The target is a nucleotidyl transferase AbiEii/AbiGii toxin family protein from Microbacteriaceae, possibly a single domain of it: MQWDLTQLALTALRDHAFALAGSGAIREHGFMNRPTQDVDLFTNDPDPESFESAVDGLVLEMEITGLSVENVRRAPRFAQLRITTTTGHSVDMDLAVDWRQQDPVALAVGPVLSVEDAVGNKVSALYSRAEARDYLDVDAIRLSGRFTDAQLLSAVAERDAGFDSPTFAGQLEQVIRIRPDRVERYGVSAEQLEAIGQRFVLWAAEIRS

The starting design is a 67-residue minibinder: MKEIIEKVKEMLEKEPPDFDEVYKYIKKYVPDFEEKTFLNVQRGYYRSKNRVELAVKNIARIIKKLQ

Modelled complex:
Amino acid sequence: MQWDLTQLALTALRDHAFALAGSGAIREHGFMNRPTQDVDLFTNDPDPESFESAVDGLVLEMEITGLSVENVRRAPRFAQLRITTTTGHSVDMDLAVDWRQQDPVALAVGPVLSVEDAVGNKVSALYSRAEARDYLDVDAIRLSGRFTDAQLLSAVAERDAGFDSPTFAGQLEQVIRIRPDRVERYGVSAEQLEAIGQRFVLWAAEIRS
Amino acid sequence: MKEIIEKVKEMLEKEPPDFDEVYKYIKKYVPDFEEKTFLNVQRGYYRSKNRVELAVKNIARIIKKLQ
């Protein structure tokens, strides 16, 4: 259901340079398969009029398909929509203008941020906001072996002019504050969280050495 | 720098905040503050429970590094 809605949305937005981003992009690139609640759709077109037109077109297309759309929040370069199906299930979609280093790739769902941009954005989110799911996703990225730690640090530095590696190490160490009940909904046991935490603490120690 | 951060906080507390004016204000006093970095902050604002607090914290961190 969420995947089908994502595909429909990306098709409706095809003329506005939108791509699947966030945890959905991380999943589509094969780093993890946990459920995600939100669909993030990013464009690099900075024009607010183009953005507004894109969101209007998406809302219309969803409604023509028989879905109910609530405009939870609209701004010149950001939108939050809640899409409700005829069965009463809902999906939240966040649309935004964002920067990207590389063009999106065409995957089965539609355009998806390049693996480099999807990963770089996720590690940057760990650095700047450090939410529980950011640790889970970055841990999965590291365990994949597809990126070195140096590449991950470089990706944050490219995206955040305030990047400071001692500060990043401090954010990694904050994983110890995550209570097991905060990750249960992602299917992560307390034992798994402990292992994740140990890996981040070791990474922080490596950065500090 | 405290005065810049206090003004940014006031601007972000408005409903709706005008992110273009916030960035213009920051750019006036911190010319090296790049738009791609600001877009990261803006995205975090909309997606966080502590939207203003998180945005202000990250803007302050970035300004401190650039100065």

The site on the target includes a strand surface around F42, R73, F78 and A96, helical residues Y127 to R129, and loops bearing R77, D98, W99 and D160 to D164. The binder meets it mainly with helix 3 and helix 4. All structures and binding effects here are computed, not measured. Each candidate carries mutations in the binder and is compared with the parent sequence, the best design up to that point.

Does binding survive N58S with R61I intact? In helix 4, N58 hydrogen-bonds to the backbone of target S128, while R61 engages target Y127 and forms a salt bridge with D160.

Prediction: No, it weakens sharply. The candidate cannot be placed reliably on the target, so its contacts are unknown. Removing two polar anchors together may be the cause.

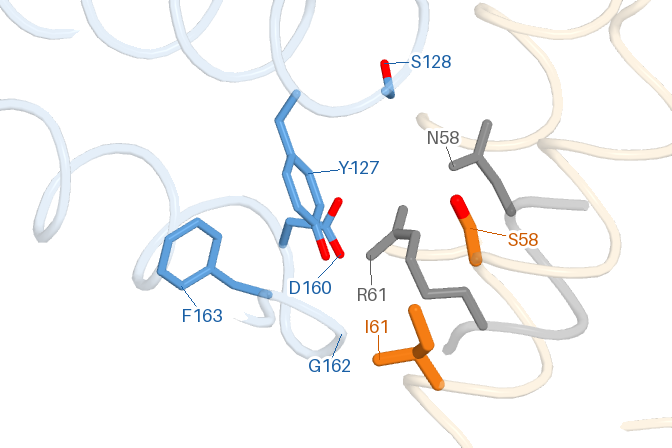
R61I and N58S near target Y127, S128 and D160, with old side chains gray, new ones orange and target residues blue. Here and below, any dashes link polar atoms that lie close in one sampled model; a bond that most other predictions lack is treated as absent in the text.

Up, down or flat: how do D20E, T37V, N40G and K65G together affect binding? D20 (helix 2) pairs with target R77, and K65 (helix 4) with target D164. In helix 3, T37 bonds to the target's A161 backbone, and N40 makes only glancing contact.

Prediction: Down. Both salt bridges and the hydrogen bond disappear, and the two glycines may also loosen their helices.

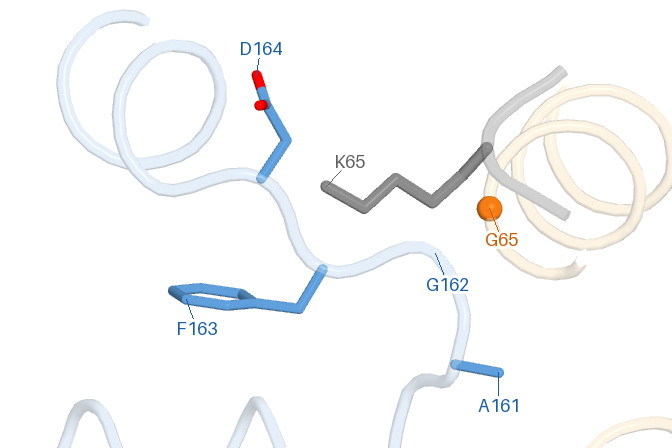
K65G beside target G162 and D164.

Are R51E and I62M harmful or helpful to the complex? In helix 4, R51 sits near the similarly charged target R73, and I62 rests against target G162.

Prediction: Neither; roughly neutral. M62 keeps the G162 contact and E51 finds no partner. Any relief from repulsion may be offset by losses elsewhere, including the bridge from binder E35 to target R77.

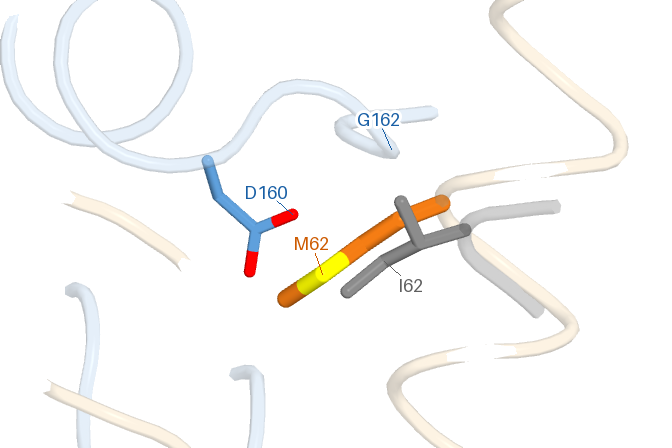
I62M beside target D160 and G162.

True or false: K36R with I62L would boost affinity. K36, in helix 3, lies against target W99 and bonds to the E158 backbone; I62 covers target G162.

Prediction: False; affinity drops steeply. R36 keeps both contacts and L62 moves to target A161. Binder T37, L39 and L54 lose contacts, but the size of the drop is hard to explain.

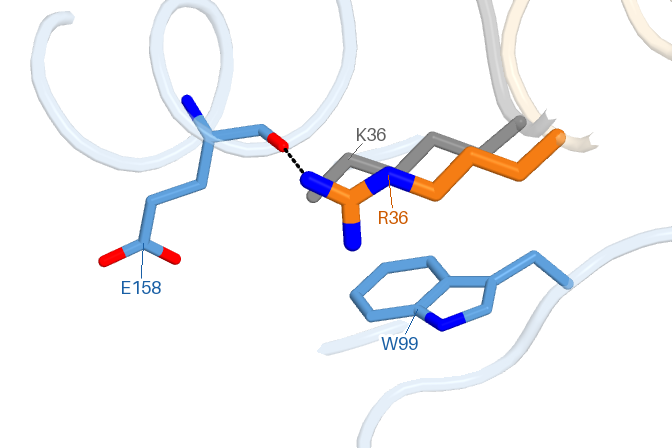
K36R beside target W99 and E158.

Does binding survive G44N with K49E intact? Neither G44 in helix 3 nor K49 in the following loop has a lasting target contact.

Prediction: Yes, and it improves. N44 hydrogen-bonds to target S128, plausibly filling a spot that glycine left empty. E49 has no steady partner, though its charge may suit this arginine-rich region. Both mutations enter the parent sequence.

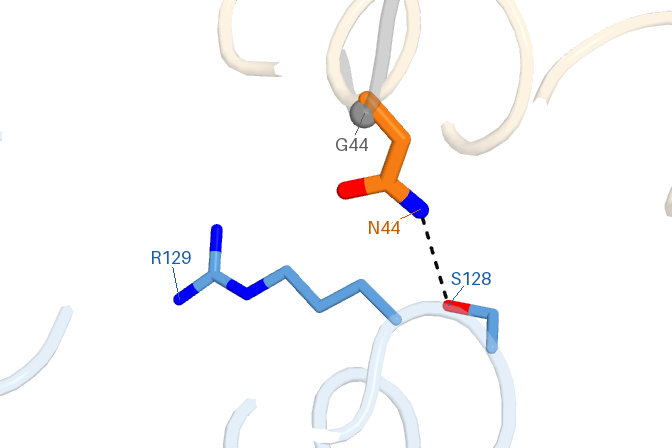
G44N beside target S128 and R129.

Do N40R, R43L, R61I and I62E send binding up, down or nowhere? N40 bonds to the target's R159 backbone. R43, in helix 3, lies across target F42, F78 and A96 and pairs with D98. R61 holds target Y127, D160 and G162, and I62 touches A161 and G162.

Prediction: Flat. The binder shifts, and I61 and E62 only graze the target. L43 retains the aromatic contacts while R40 takes over the bridge to target D98 and bonds to N121, which may compensate.

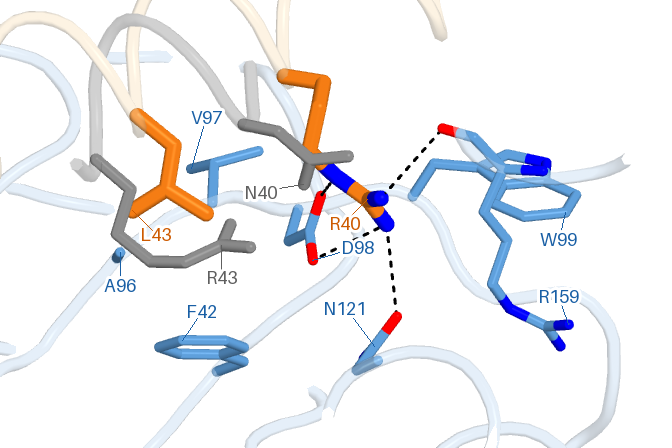
R43L and N40R near target F42, D98, N121 and R159.

Are T37D, Q42E, Y45F and R47M, all in helix 3, harmful or helpful? T37 contacts target R159 to A161, Q42 brushes target R77, and Y45 has no partner. R47 pairs with target D40 and D94 but lies near the positive R129 and R133.

Prediction: Helpful. E42 forms a salt bridge with target R77, and M47 settles against target F42, F78 and D94. D37 keeps a bond to the A161 backbone despite the nearby negative D160, and F45 stays unengaged. Better charge matching and nonpolar packing probably contribute, though no single mutation can be credited. All four join the parent sequence.

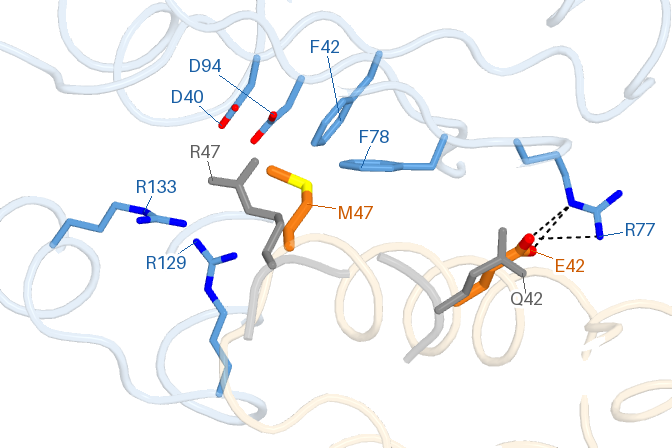
R47M and Q42E near target F42, R77, F78 and D94.

True or false: D20T, R51K, R61Q and L66P would raise affinity. D20 pairs with target R77, R51 is near R73, and R61 contacts target Y127, G162 and T167. L66, late in helix 4, has no partner.

Prediction: False; affinity falls a long way. T20 loses the bridge, K51 contacts nothing, and Q61 only skims its neighbours. Proline may also disturb the end of the helix.

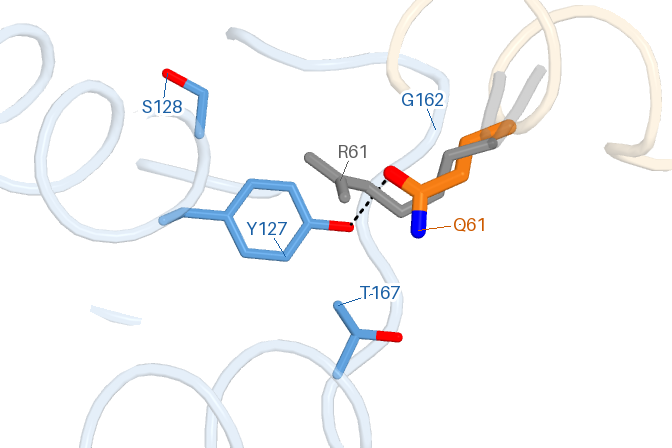
R61Q near target Y127, G162 and T167.

Does binding come through M47F and R51D intact? M47 touches target F42, F78 and D94, while R51 remains near target R73.

Prediction: Yes, about level. F47 also reaches target D40 and A96, and D51 removes the like-charge pairing. Binder E49 loses a bridge to target R182, however, so gains and losses may cancel.

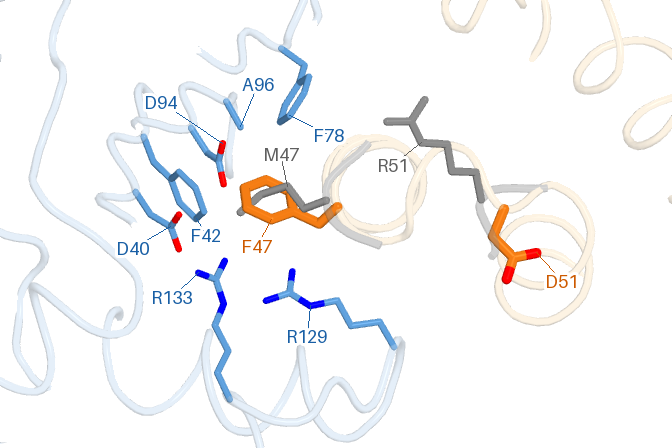
M47F and R51D, with target F42, F78, D94 and A96.

Up, down or flat for binding with R43K and L54V? R43 lies against target F42 and A96 and pairs with D98. L54, in helix 4, leans on target R129.

Prediction: Up. The smaller side chains keep those contacts. Binder N44 switches its hydrogen bond from target S128 to R129, and K65 regains its bridge to D164, suggesting a subtly better fit. Both mutations pass into the parent sequence.

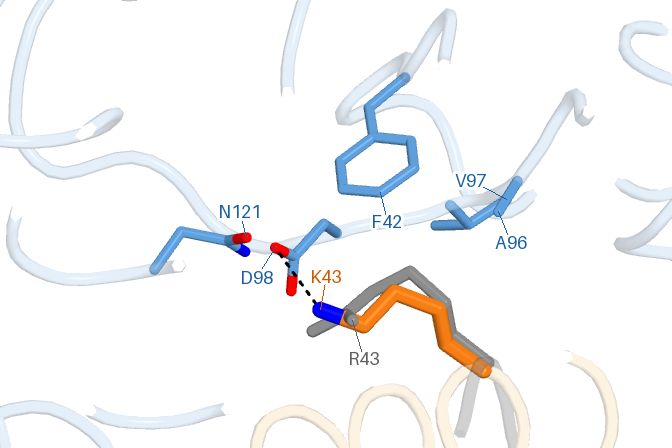
R43K beside target F42, A96 and D98.

Would E42Q and E49S harm or help the complex? E42 pairs with target R77. E49 pairs with target R182 and bonds through its backbone to the negative E131.

Prediction: Neither; roughly neutral. Both bridges go, but Q42 still touches target R77, and S49 swaps repulsion from E131 for another hydrogen bond, perhaps balancing the loss.

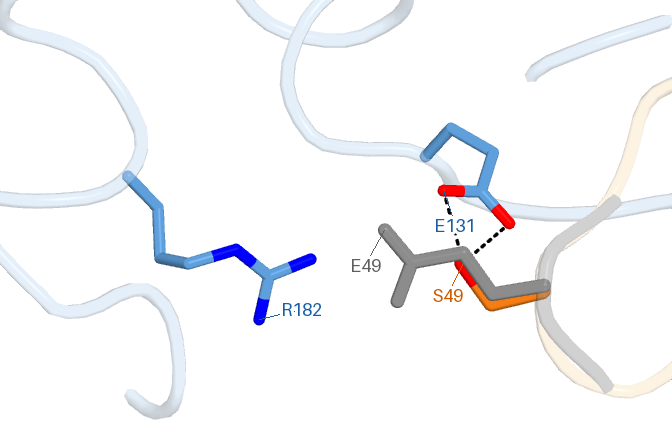
E49S near target E131 and R182.

True or false: F19Y with K36R would strengthen binding. F19 just reaches target R77. K36 lies against target W99 and R159 and bonds to the E158 backbone.

Prediction: False; affinity goes down. Y19 remains marginal, R36 loses target R159, and binder D37 loses its bond to A161. Arginine may fit poorly here, though neither K36R candidate tests it alone.

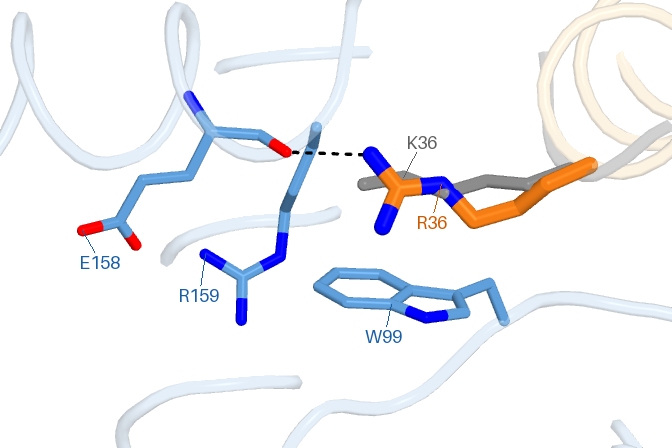
K36R near target W99, E158 and R159.

Does binding withstand F19Y, K43R, R61A and I62G? F19 grazes target R77, and K43 contacts target F42, A96 and D98. R61 holds the target's Y127 backbone and T167, while I62 covers A161 and G162.

Prediction: No, it weakens greatly. Y19 changes little and R43 keeps the D98 bridge, but A61 and G62 hardly reach the target. Stripping both side chains probably undermines the grip of helix 4.

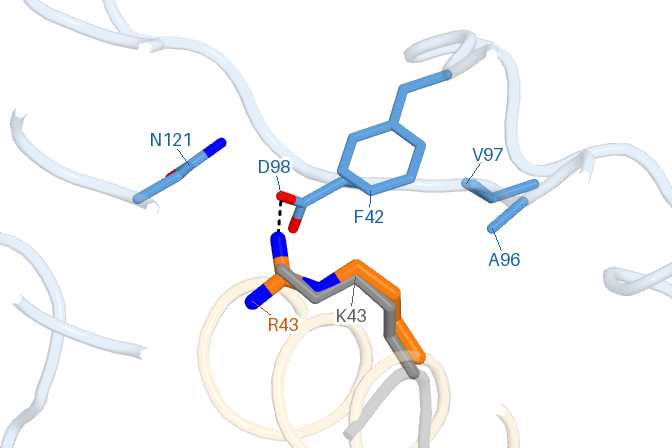
K43R near target F42, A96 and D98.

Which way does binding move with N40D, K43Y, M47W and S48T: up, down or flat? N40 and the loop residue S48 make only light contacts. K43 pairs with target D98, and M47 lies against target F42 and F78.

Prediction: Far down. Y43 loses the bridge, and binder D40 puts a negative charge beside target D98. W47 leaves the two phenylalanines for target D38, D94 and R133, while T48 stays peripheral. Repulsion and excess bulk are both plausible causes.

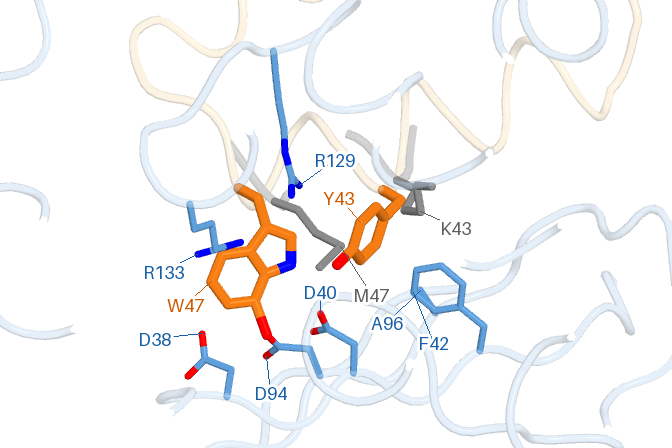
M47W and K43Y near target D38, F42, D94 and R133.

Are N40L and K57R harmful or helpful to binding? N40 sits loosely among target D98, S124, S128 and D160, and K57 in helix 4 has no regular partner.

Prediction: Neither. L40 touches target D160 and R57 bonds to the S128 backbone, but binder D37 loses its bond to A161, possibly cancelling the gain.

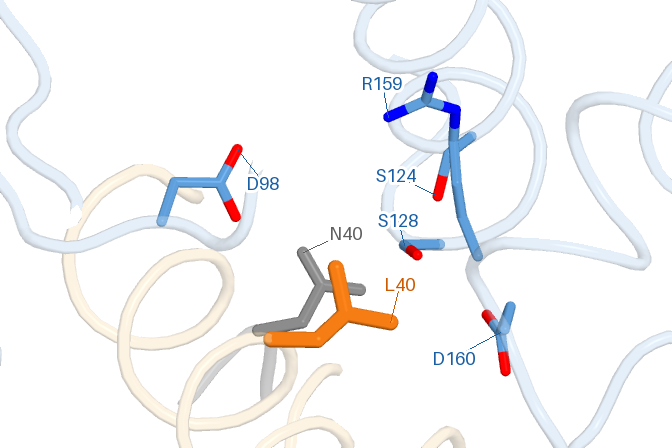
N40L near target D98, S128 and D160.

True or false: K36E, E42Q, Y46R and K65A would boost affinity. K36 holds target W99, E158 and R159, and E42 pairs with R77. Y46, in helix 3, covers target R73, A75 and F78, and K65 grips target G162 to D164.

Prediction: False; affinity drops heavily. E36 retains only target W99, and R46 only F78. Q42 disengages and A65 loses the D164 bridge. Weakening so many anchors at once likely explains the fall.

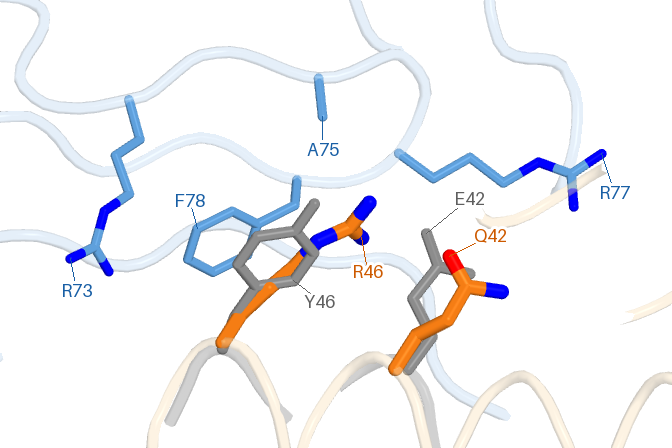
Y46R and E42Q near target R73, A75, R77 and F78.

Does binding survive K36G, E42L, R51K and K65H intact? K36 anchors at target W99 and E158, E42 and K65 pair with target R77 and D164 respectively, and R51 neighbours R73.

Prediction: No, it weakens severely. G36 loses its contacts, L42 and H65 form no bridges, and K51 keeps the like-charge pairing. The replacements probably lack the reach or charge these anchors supply.

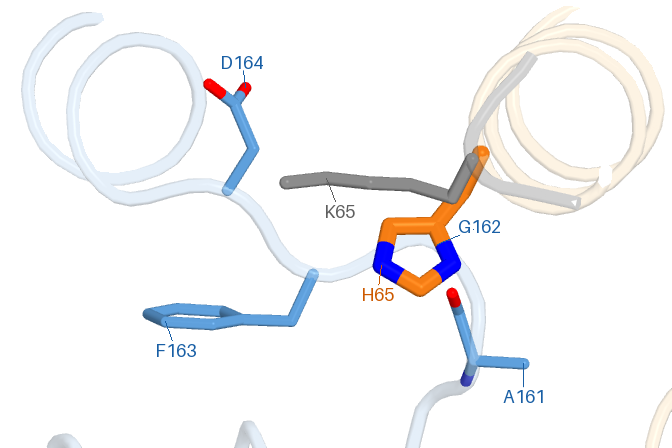
K65H beside target G162, F163 and D164.

Up, down or flat: what do L39Y and Y46F do to binding? In helix 3, L39 rests against target P46 and V97, and Y46 against target R73, A75 and F78.

Prediction: Flat. Y39 adds target R77, and F46 keeps the same partners, suggesting that the ring matters more than its hydroxyl.

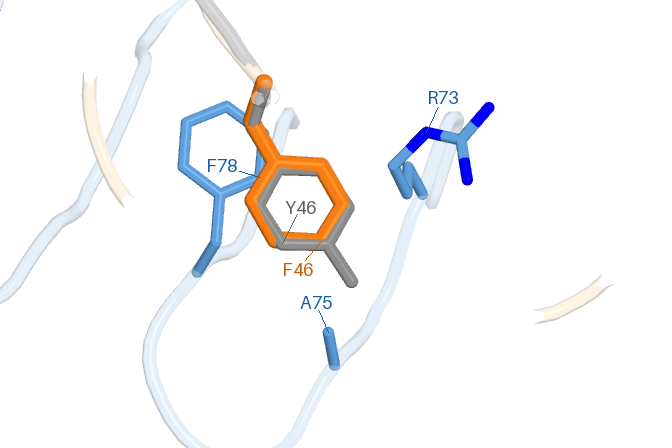
Y46F beside target R73, A75 and F78.

The best design is the candidate that introduced R43K and L54V, which also carries T37D, Q42E, G44N, Y45F, R47M and K49E. It is predicted to bind far better than the start, with a confidently modelled interface: MKEIIEKVKEMLEKEPPDFDEVYKYIKKYVPDFEEKDFLNVEKNFYMSENRVEVAVKNIARIIKKLQ

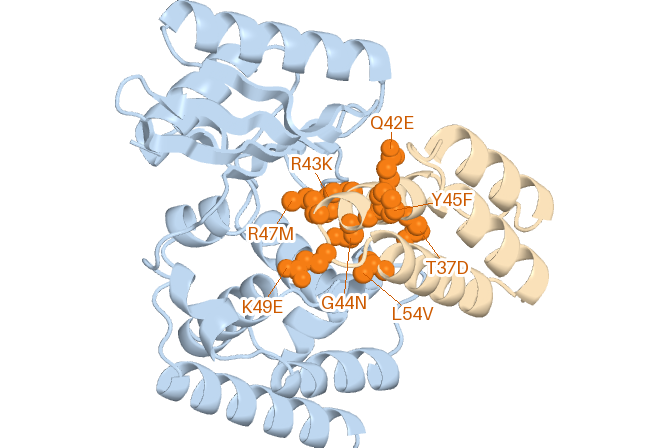
The final complex, with the target pale blue, the binder pale orange and side chains that differ from the start as orange spheres.

The predictions favor a helix 3 that combines nonpolar packing with matched charges. Binder position 46 suits an aromatic ring and 47 suits methionine or phenylalanine, both against target F78, while 39 takes leucine or tyrosine. Lysine suits 36, beside target W99 and E158, and 43, opposite D98. Asparagine at 44 reaches target S128 or R129. Acidic residues at 20 and 42 meet target R77, although the bridge from 42 appears dispensable.

Along helix 4, the predictions favor valine at 54, asparagine at 58, arginine at 61, isoleucine or methionine at 62, and lysine at 65 opposite target D164. Positions 49 and 51 look tolerant. They argue against shrinking 61 and 62 together, replacing the lysines at 36 or 65, or combining bulky rings at 43 and 47 with an acid at 40. Because mutations always came in groups, these preferences remain inferences.